# Tracing antibody mutations against a Hyphomicrobium DUF6894 protein

An arginine in a loop of the target lay where the antibody's heavy and light chains met, with hydrophobic, acidic and basic side chains all around it. The target was a DUF6894 domain-containing protein from Hyphomicrobium, possibly just one domain of it, and the binder was an antibody Fv. All structures and binding changes described here were computed, with nothing measured at the bench.

Target sequence: MRYYFHLESGTNIHIDPRGVDFERRTDVINHASAMARDLGDDERWVGWSLRVIDEGNAEVFCVPIRASVLSTK

Starting design: VH: QVQLQQSGPRLVRPSQTLSLTCAISGDSVRNPANSWSWIRQSPSRGLEWLGRTVVSDIVANDYAVSVKSRITVNPDTSRNQFTLQLNSVTPEDTALYYCARSFTFLPSFDIWGQGTLVTVSS VL: QSALTQPASVSGSPGQSITISCTGTSSEFGPGDFVSWYQQHPDKAPKVLLYEVSKRSSGVSSRFSGSKSGNTASLTISGLQAEDQADYHCSSIASNKELVFGGGTKLTVL

A model of the two together, with the target as the first chain:
Amino acid sequence: MRYYFHLESGTNIHIDPRGVDFERRTDVINHASAMARDLGDDERWVGWSLRVIDEGNAEVFCVPIRASVLSTK
Amino acid sequence: QVQLQQSGPRLVRPSQTLSLTCAISGDSVRNPANSWSWIRQSPSRGLEWLGRTVVSDIVANDYAVSVKSRITVNPDTSRNQFTLQLNSVTPEDTALYYCARSFTFLPSFDIWGQGTLVTVSS
Amino acid sequence: QSALTQPASVSGSPGQSITISCTGTSSEFGPGDFVSWYQQHPDKAPKVLLYEVSKRSSGVSSRFSGSKSGNTASLTISGLQAEDQADYHCSSIASNKELVFGGGTKLTVL
Repeated sequence: MRYYFHLESGTNIHIDPRGVDFERRTDVINHASAMARDLGDDERWVGWSLRVIDEGNAEVFCVPIRASVLSTK
Repeated sequence: QVQLQQSGPRLVRPSQTLSLTCAISGDSVRNPANSWSWIRQSPSRGLEWLGRTVVSDIVANDYAVSVKSRITVNPDTSRNQFTLQLNSVTPEDTALYYCARSFTFLPSFDIWGQGTLVTVSS
Repeated sequence: QSALTQPASVSGSPGQSITISCTGTSSEFGPGDFVSWYQQHPDKAPKVLLYEVSKRSSGVSSRFSGSKSGNTASLTISGLQAEDQADYHCSSIASNKELVFGGGTKLTVL
């Protein structure tokens, strides 16, 4: 099934136009959590949220992007 | 500075597997905010996106419908590289092959490898 | 495989403005504004110029601009220079989520 990884901050939205295919829903949640952690190393996205939507437009997961404590050099 | 360096054989026989490697410097293949793609170019079909890998603790792959049954993209985090395997090749697979990086959420390829011309013939 | 339609060639003189079109069906352009443009010099890999229709990639001259109206996207190069002589490719995300490229346009600077 295809899942979309949108980025949101208040009224600002970055739409994922392609999505990524996953066989298992639990893998999607783990992958999104890892994405959010890695995005925390990029100050552009800190304070945004990663929202995961399935093909049927149902929300699967949403996780805030927080600055990585261990990412300093 | 991020660079992509390609390697692999330039001649492949029909029905065999085409295998290419893309080595990454200045970035990590294990960075799921970026995706790592293979794109090919031929005079008859121009540029064609083939597939990508997105790598965290979990590997997620996405392939073009036209090659989905024959393609595998494998990341190798220990060597910081990713590979293309295209099975059962025919002369129609003759092309200049590129690896490329994009932001996972933006289908725009900002870093490209140098290209590898692969010929499929007897 | 679908391909977006581009003119095979365009030409212009130094200092002029030229426009390269990229036309598709509604399904080839899909629901969003995810058009990218690439410049490719002979024997070189493509280089991204624009993304999301009109946004310039880092380090790209403001002489390059983009627009989209309906099912036609356009790349405009103002103040044409000799080094602009290259192939130009467009790309989009189709309704089926496939990445599609245009056939390419050879720009000649006379």

Binder residues carry HC for the heavy chain or LC for the light chain, and all others belong to the target. Numbering is sequential along each chain and follows no antibody scheme.

At the start, that arginine, R18, rested against HC W49 and LC I93 and formed a salt bridge with HC D62. LC F34 covered I15 and P17 in the same loop. From CDR-H3, HC F103 and HC F105 reached a hydrophobic patch including L7, M35, L39 and W45. CDR-H1 lay along the helical surface around D38, while CDR-H2 met target F22, D27 and H31.

## Design 1: LC I93E

The predicted effect of LC I93E on binding was severely detrimental. The isoleucine, in CDR-L3, had lain against P17 and R18, and the variant could not be placed reliably on the target. Glutamate might seem a natural partner for arginine, but this position probably needed a nonpolar surface against the proline ring and the arginine's aliphatic stem. The starting design was kept.

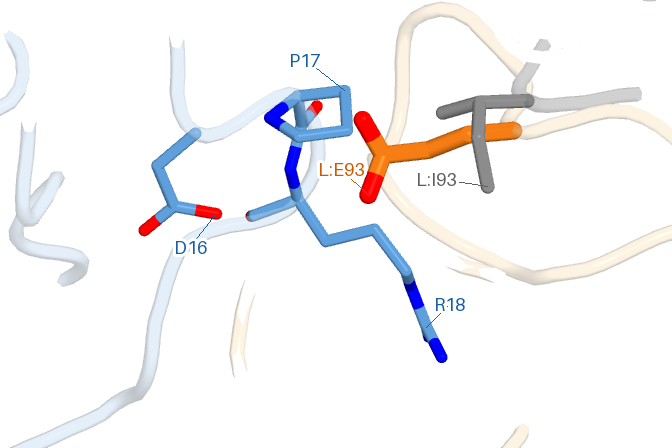
LC I93E laid onto the earlier pose near target D16, P17 and R18, with the old side chain gray, the new one orange and target residues blue. In every panel, a dashed line is a polar contact in that particular model; the text counts only contacts that most of the models share.

## Design 2: HC P32I

For HC P32I, the computed binding outlook was negative. The CDR-H1 proline had contacted A34, M35 and D38; isoleucine exchanged A34 for target H31, while CDR-H3 gained contact with H14. Proline's compact, rigid ring may have held the loop better against the helix, and it stayed.

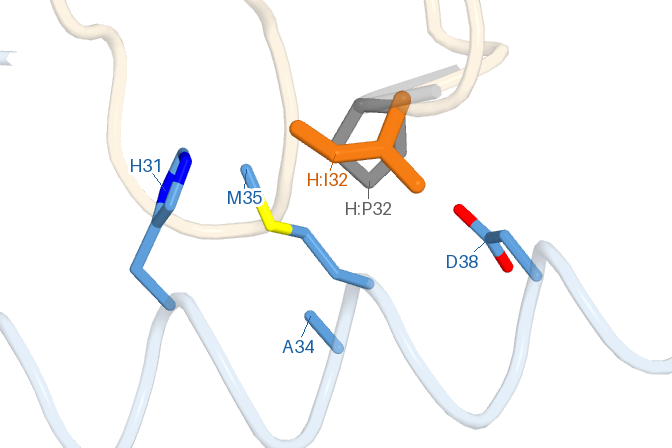
HC P32I beside target H31, A34, M35 and D38.

## Design 3: LC F34Y/I93E

The modelled grip of the LC F34Y/I93E variant loosened sharply, and both mutations were dropped. The original residues had together covered I15, P17 and R18, whereas the variant had no dependable pose. Since LC I93E had done similar damage alone, the tyrosine's own effect remained unknown.

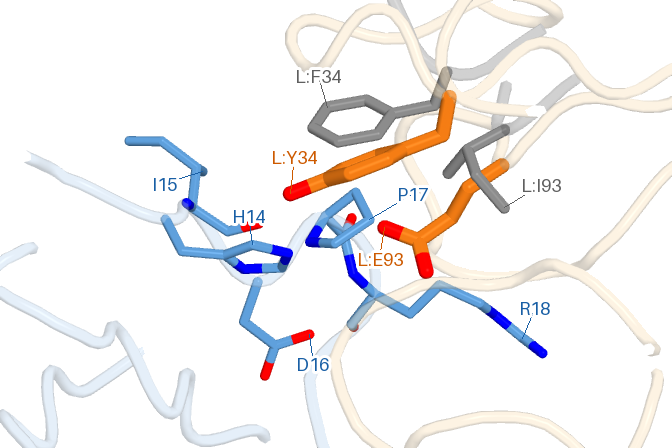
LC F34Y/I93E laid onto the earlier pose, with target H14 through R18.

## Design 4: HC R30I

Carrying HC R30I, the binder roughly matched the starting design in predicted binding. This CDR-H1 arginine had only grazed D38, and isoleucine made no lasting contact, although HC I58 picked up F22 elsewhere. The position appeared peripheral, and the mutation was not kept.

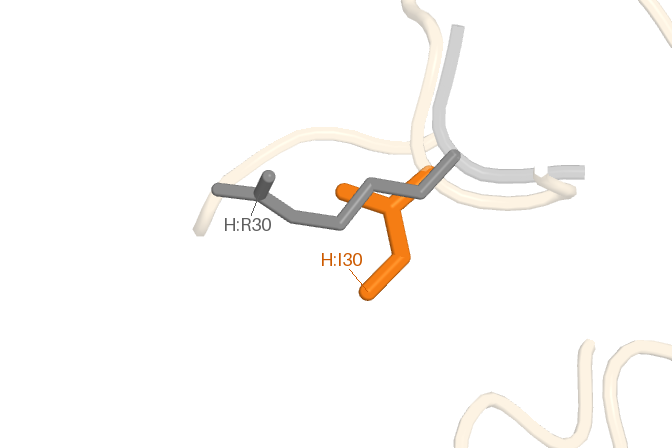
HC R30I, with no target residue near enough to draw.

## Design 5: HC N31H

HC N31H had a favorable effect on predicted binding. Where asparagine had hardly reached D38, histidine settled against it, its broader ring plausibly closing a gap between CDR-H1 and the helix. HC S56 also gained packing against target H31, and HC T104 against M35. This became the best design so far.

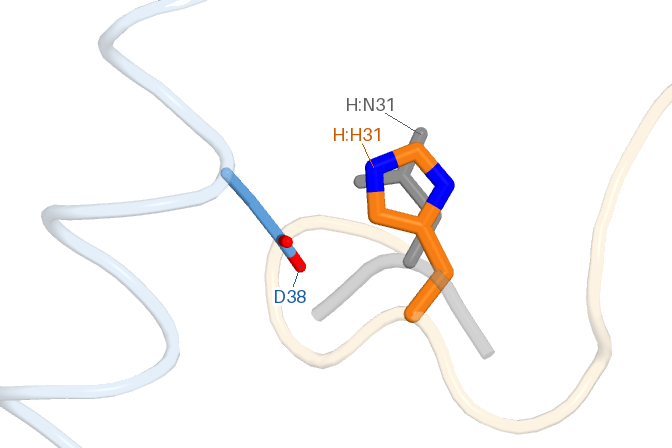
HC N31H next to target D38.

## Design 6: HC A60H

The predicted outlook for HC A60H was poorer than for the best design so far. The CDR-H2 alanine had touched F22; histidine retained that, reached V20 and hydrogen-bonded to the backbone of D21. However, HC S56 stopped packing against target H31, suggesting that the extra bulk displaced the loop. Alanine was retained.

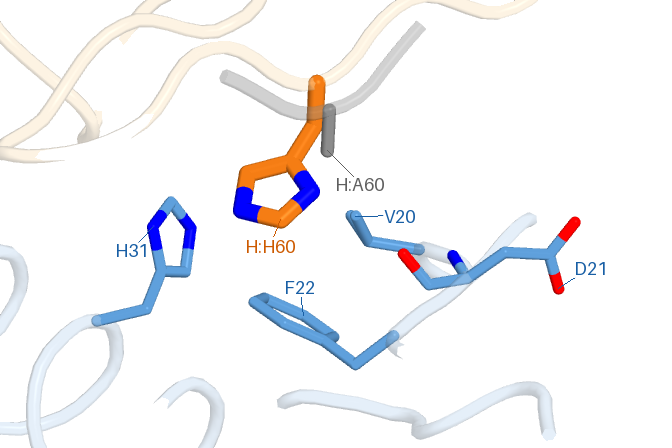
HC A60H among target V20, D21, F22 and H31.

## Design 7: HC V54L/S56K

With HC V54L/S56K, the computed grip weakened greatly. HC position 54 traded a faint contact with target H31 for one with V20. The lysine lay against target H31 and A34 but lacked the serine's hydrogen bond to that histidine. HC P32 also lost A34, and LC E52 lost a hydrogen bond to H14. Crowding in CDR-H2 was a plausible cause, though neither mutation was tested alone. Both were discarded.

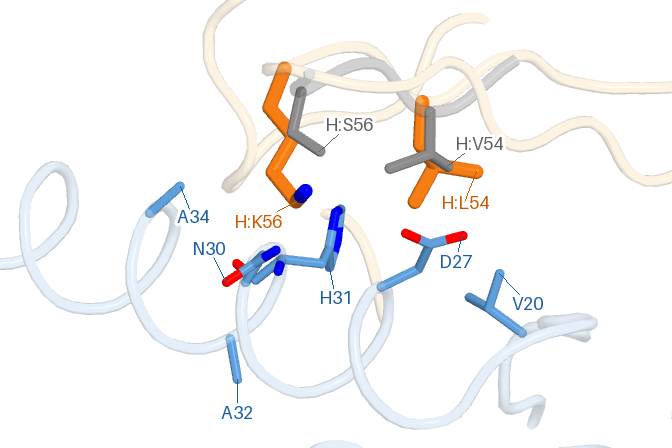
HC V54L/S56K with target residues including V20, D27, H31 and A34.

## Design 8: HC V55Q

The binder bearing HC V55Q underperformed the best design so far in predicted binding and was set aside. Valine and glutamine both merely brushed target H31, so their own contacts explained little. Neighboring HC S56 lost its packing on that histidine, hinting at an indirect effect on CDR-H2.

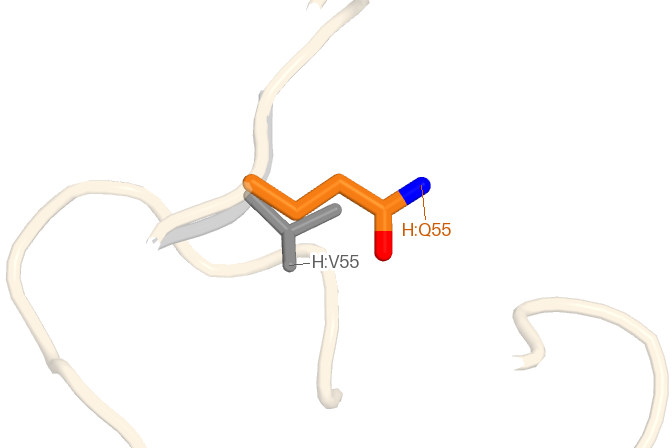
HC V55Q, with no target residue within drawing distance.

## Design 9: HC S102E/LC K97G

The joint effect of HC S102E/LC K97G on modelled binding was favorable. The CDR-H3 serine had made no stable contact, but glutamate lay against R18 and formed a salt bridge with it. In CDR-L3, glycine gave up the lysine's packing on Y4 and R18 while preserving the backbone hydrogen bond to R18. HC F105 gained a backbone hydrogen bond to H14 and lost contact with D16.

Adding a negative charge and removing a positive one could both have suited the arginine, so the credit could not be divided. Both mutations joined HC N31H in the best design so far.

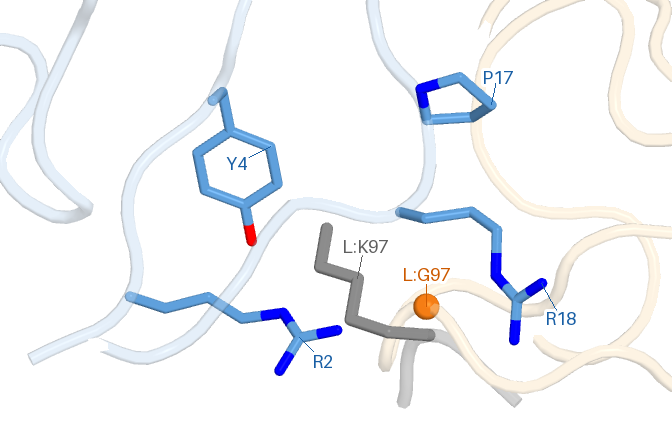
LC K97G near target R2, Y4, P17 and R18.

## Design 10: HC A33R/LC P31I

The computed binding outlook for HC A33R/LC P31I was neutral. Arginine kept the alanine's backbone hydrogen bond to D38 and its contact with L39, adding packing and a salt bridge with D38. In CDR-L1, isoleucine reached I15, where proline had had no regular partner. HC P107 lost contact with P17, however, which may have offset these gains. Neither mutation was carried forward.

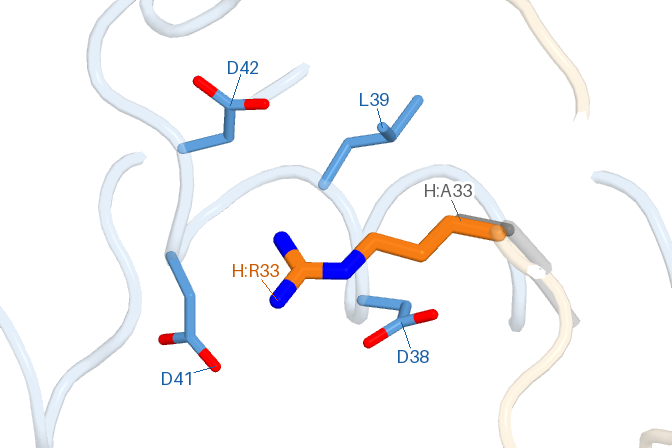
HC A33R beside target D38, L39, D41 and D42.

## Design 11: HC F109D

The predicted grip of the HC F109D variant tightened. This CDR-H3 phenylalanine had not engaged the target consistently, whereas aspartate formed a salt bridge with R44, apparently outweighing repulsion from nearby D42.

Contacts shifted elsewhere too. HC H31 gained a hydrogen bond to D38, HC A33 packed against D38, and HC P32 exchanged D38 for target H31. HC V54 and HC A60 lost their packing on target H31 and F22, respectively. The benefit may therefore have come partly from reseating the interface. This became the best design so far.

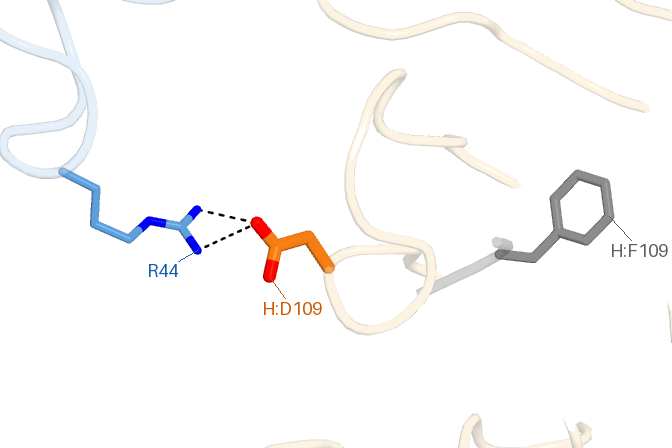
HC F109D near target R44, with the old binder laid onto the new pose.

## Design 12: HC H31R

With HC H31R, the binder about equalled the best design so far in computed binding. Arginine still lay against D38, now hydrogen-bonding to its backbone, and added a salt bridge with D41, while HC A33 lost its packing on D38. Either side chain seemed able to serve this stretch of helix, and histidine stayed.

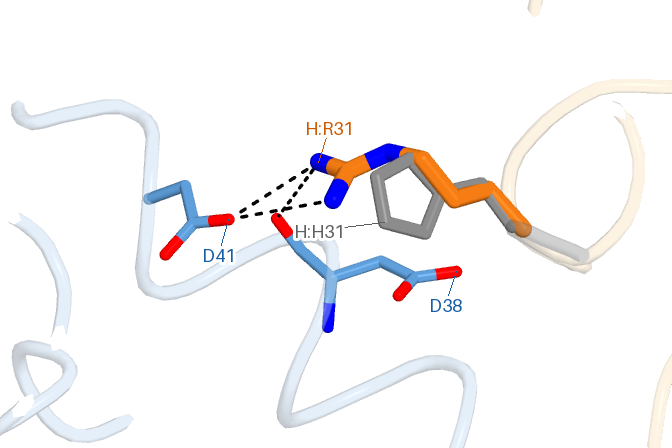
HC H31R with target D38 and D41.

## Design 13: HC A33Y

HC A33Y was detrimental to predicted binding and was dropped. Tyrosine added M35 to the alanine's contacts with D38 and L39 but lost the backbone hydrogen bond to D38. Packing of HC S56 on target H31 and of HC F105 on I15 also disappeared. Arginine had preserved that hydrogen bond in design 10, so the trouble was probably the rigid ring's fit more than size alone.

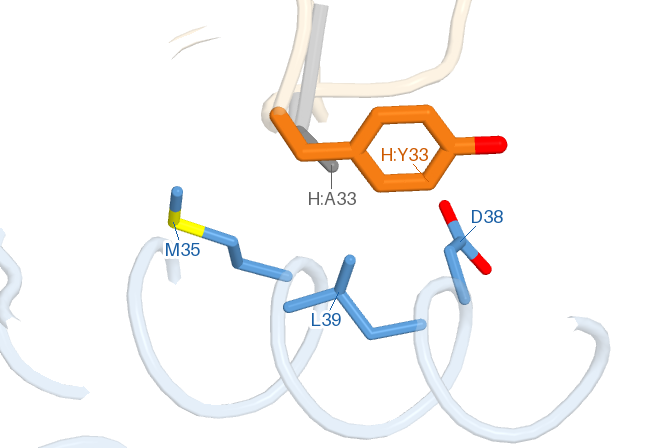
HC A33Y against target M35, D38 and L39.

## Design 14: LC L99E

For LC L99E, the modelled outlook was neutral. The CDR-L3 leucine had only skimmed R18, and glutamate made a salt bridge with it. With HC E102 already paired to that arginine, another acid may have gained too little to repay the cost of shedding water. Leucine remained.

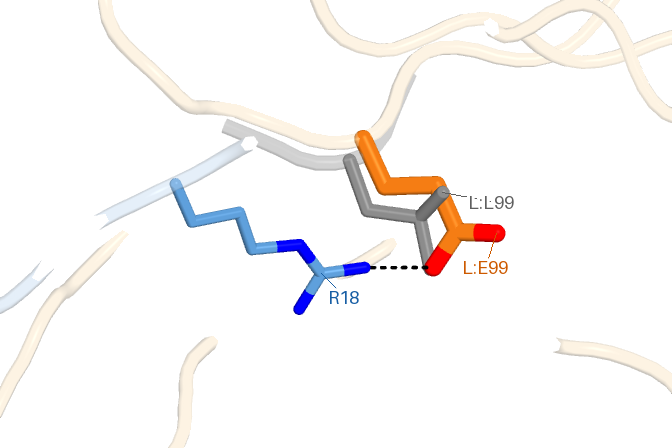
LC L99E beside target R18.

## Design 15: HC I58S

The computed grip of the HC I58S variant neither tightened nor loosened appreciably. Isoleucine in CDR-H2 had rested on F22 and D27, which the smaller serine scarcely reached. That packing apparently contributed little. The mutation was not adopted.

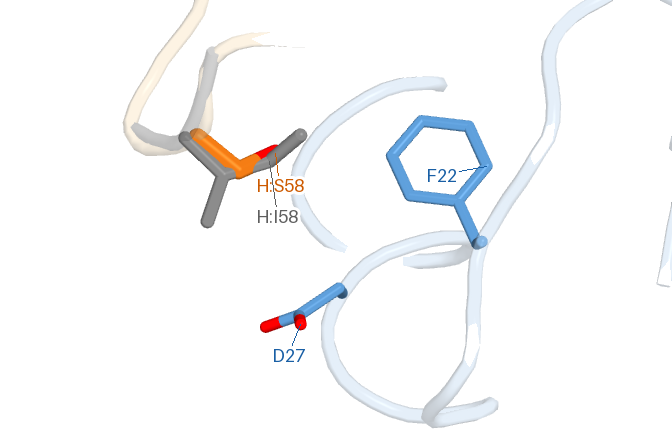
HC I58S near target F22 and D27.

## Design 16: LC E52D

The binder carrying LC E52D was level with the best design so far in predicted binding. Shortening this CDR-L2 acid removed a marginal contact with H14, while HC V54 gained contact with V20. The glutamate seemed to matter little at this stage, and it was left in place.

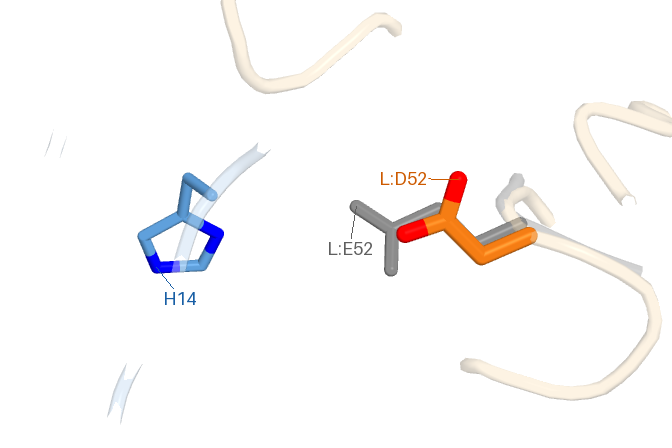
LC E52D near target H14.

## Design 17: HC I58V

The effect of HC I58V on predicted binding was neutral, and it was not kept. Valine preserved the isoleucine's contacts with F22 and D27. Together with the serine result, this suggested a position tolerant of smaller side chains.

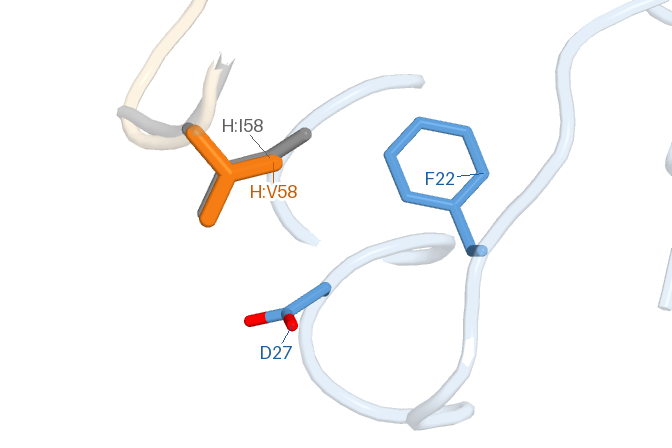
HC I58V beside target F22 and D27.

## The final design and what the target wanted

The best design overall was design 11, carrying HC N31H/S102E/F109D and LC K97G. Its predicted binding was far better than that of the starting design, and its interface was modelled with confidence.

Final design: VH: QVQLQQSGPRLVRPSQTLSLTCAISGDSVRHPANSWSWIRQSPSRGLEWLGRTVVSDIVANDYAVSVKSRITVNPDTSRNQFTLQLNSVTPEDTALYYCAREFTFLPSDDIWGQGTLVTVSS VL: QSALTQPASVSGSPGQSITISCTGTSSEFGPGDFVSWYQQHPDKAPKVLLYEVSKRSSGVSSRFSGSKSGNTASLTISGLQAEDQADYHCSSIASNGELVFGGGTKLTVL

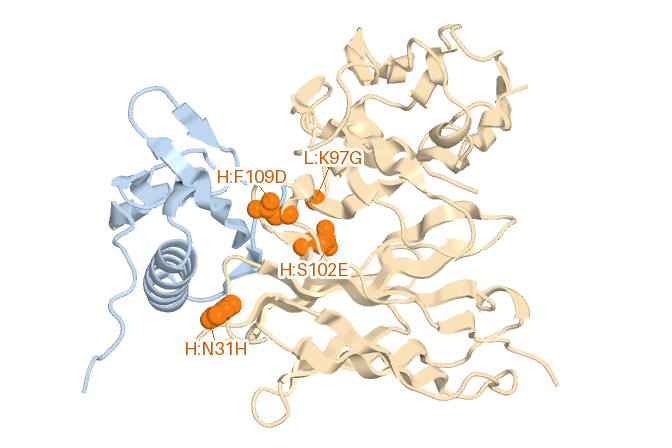
The whole final complex, with the target pale blue, the binder pale orange and side chains that differ from the start as orange spheres.

The predictions favored a hydrophobic center bordered by well-placed charges. HC F105 lay against a broad patch including F5, L7, M35 and L39, with HC F103 and HC L106 against W45, although no mutation tested these positions. LC F34 and LC I93 covered the target loop from I15 to R18, and nonpolar isoleucine was strongly preferred to glutamate at LC 93.

Around that center, the favored designs had acids at HC 102 and HC 109 facing R18 and R44, the former tested only alongside glycine at LC 97. Along the helix, they had histidine at HC 31 reaching D38, with arginine about as good, proline at HC 32, and a residue at HC 33 that preserved the backbone hydrogen bond to D38. A small serine at HC 56 hydrogen-bonded to target H31.

The predictions argued against an acid at LC 93, tyrosine at HC 33 and the bulkier side chains tried in CDR-H2. Extra salt bridges were no guarantee of improvement, and new contacts often failed to help when established ones were lost in exchange.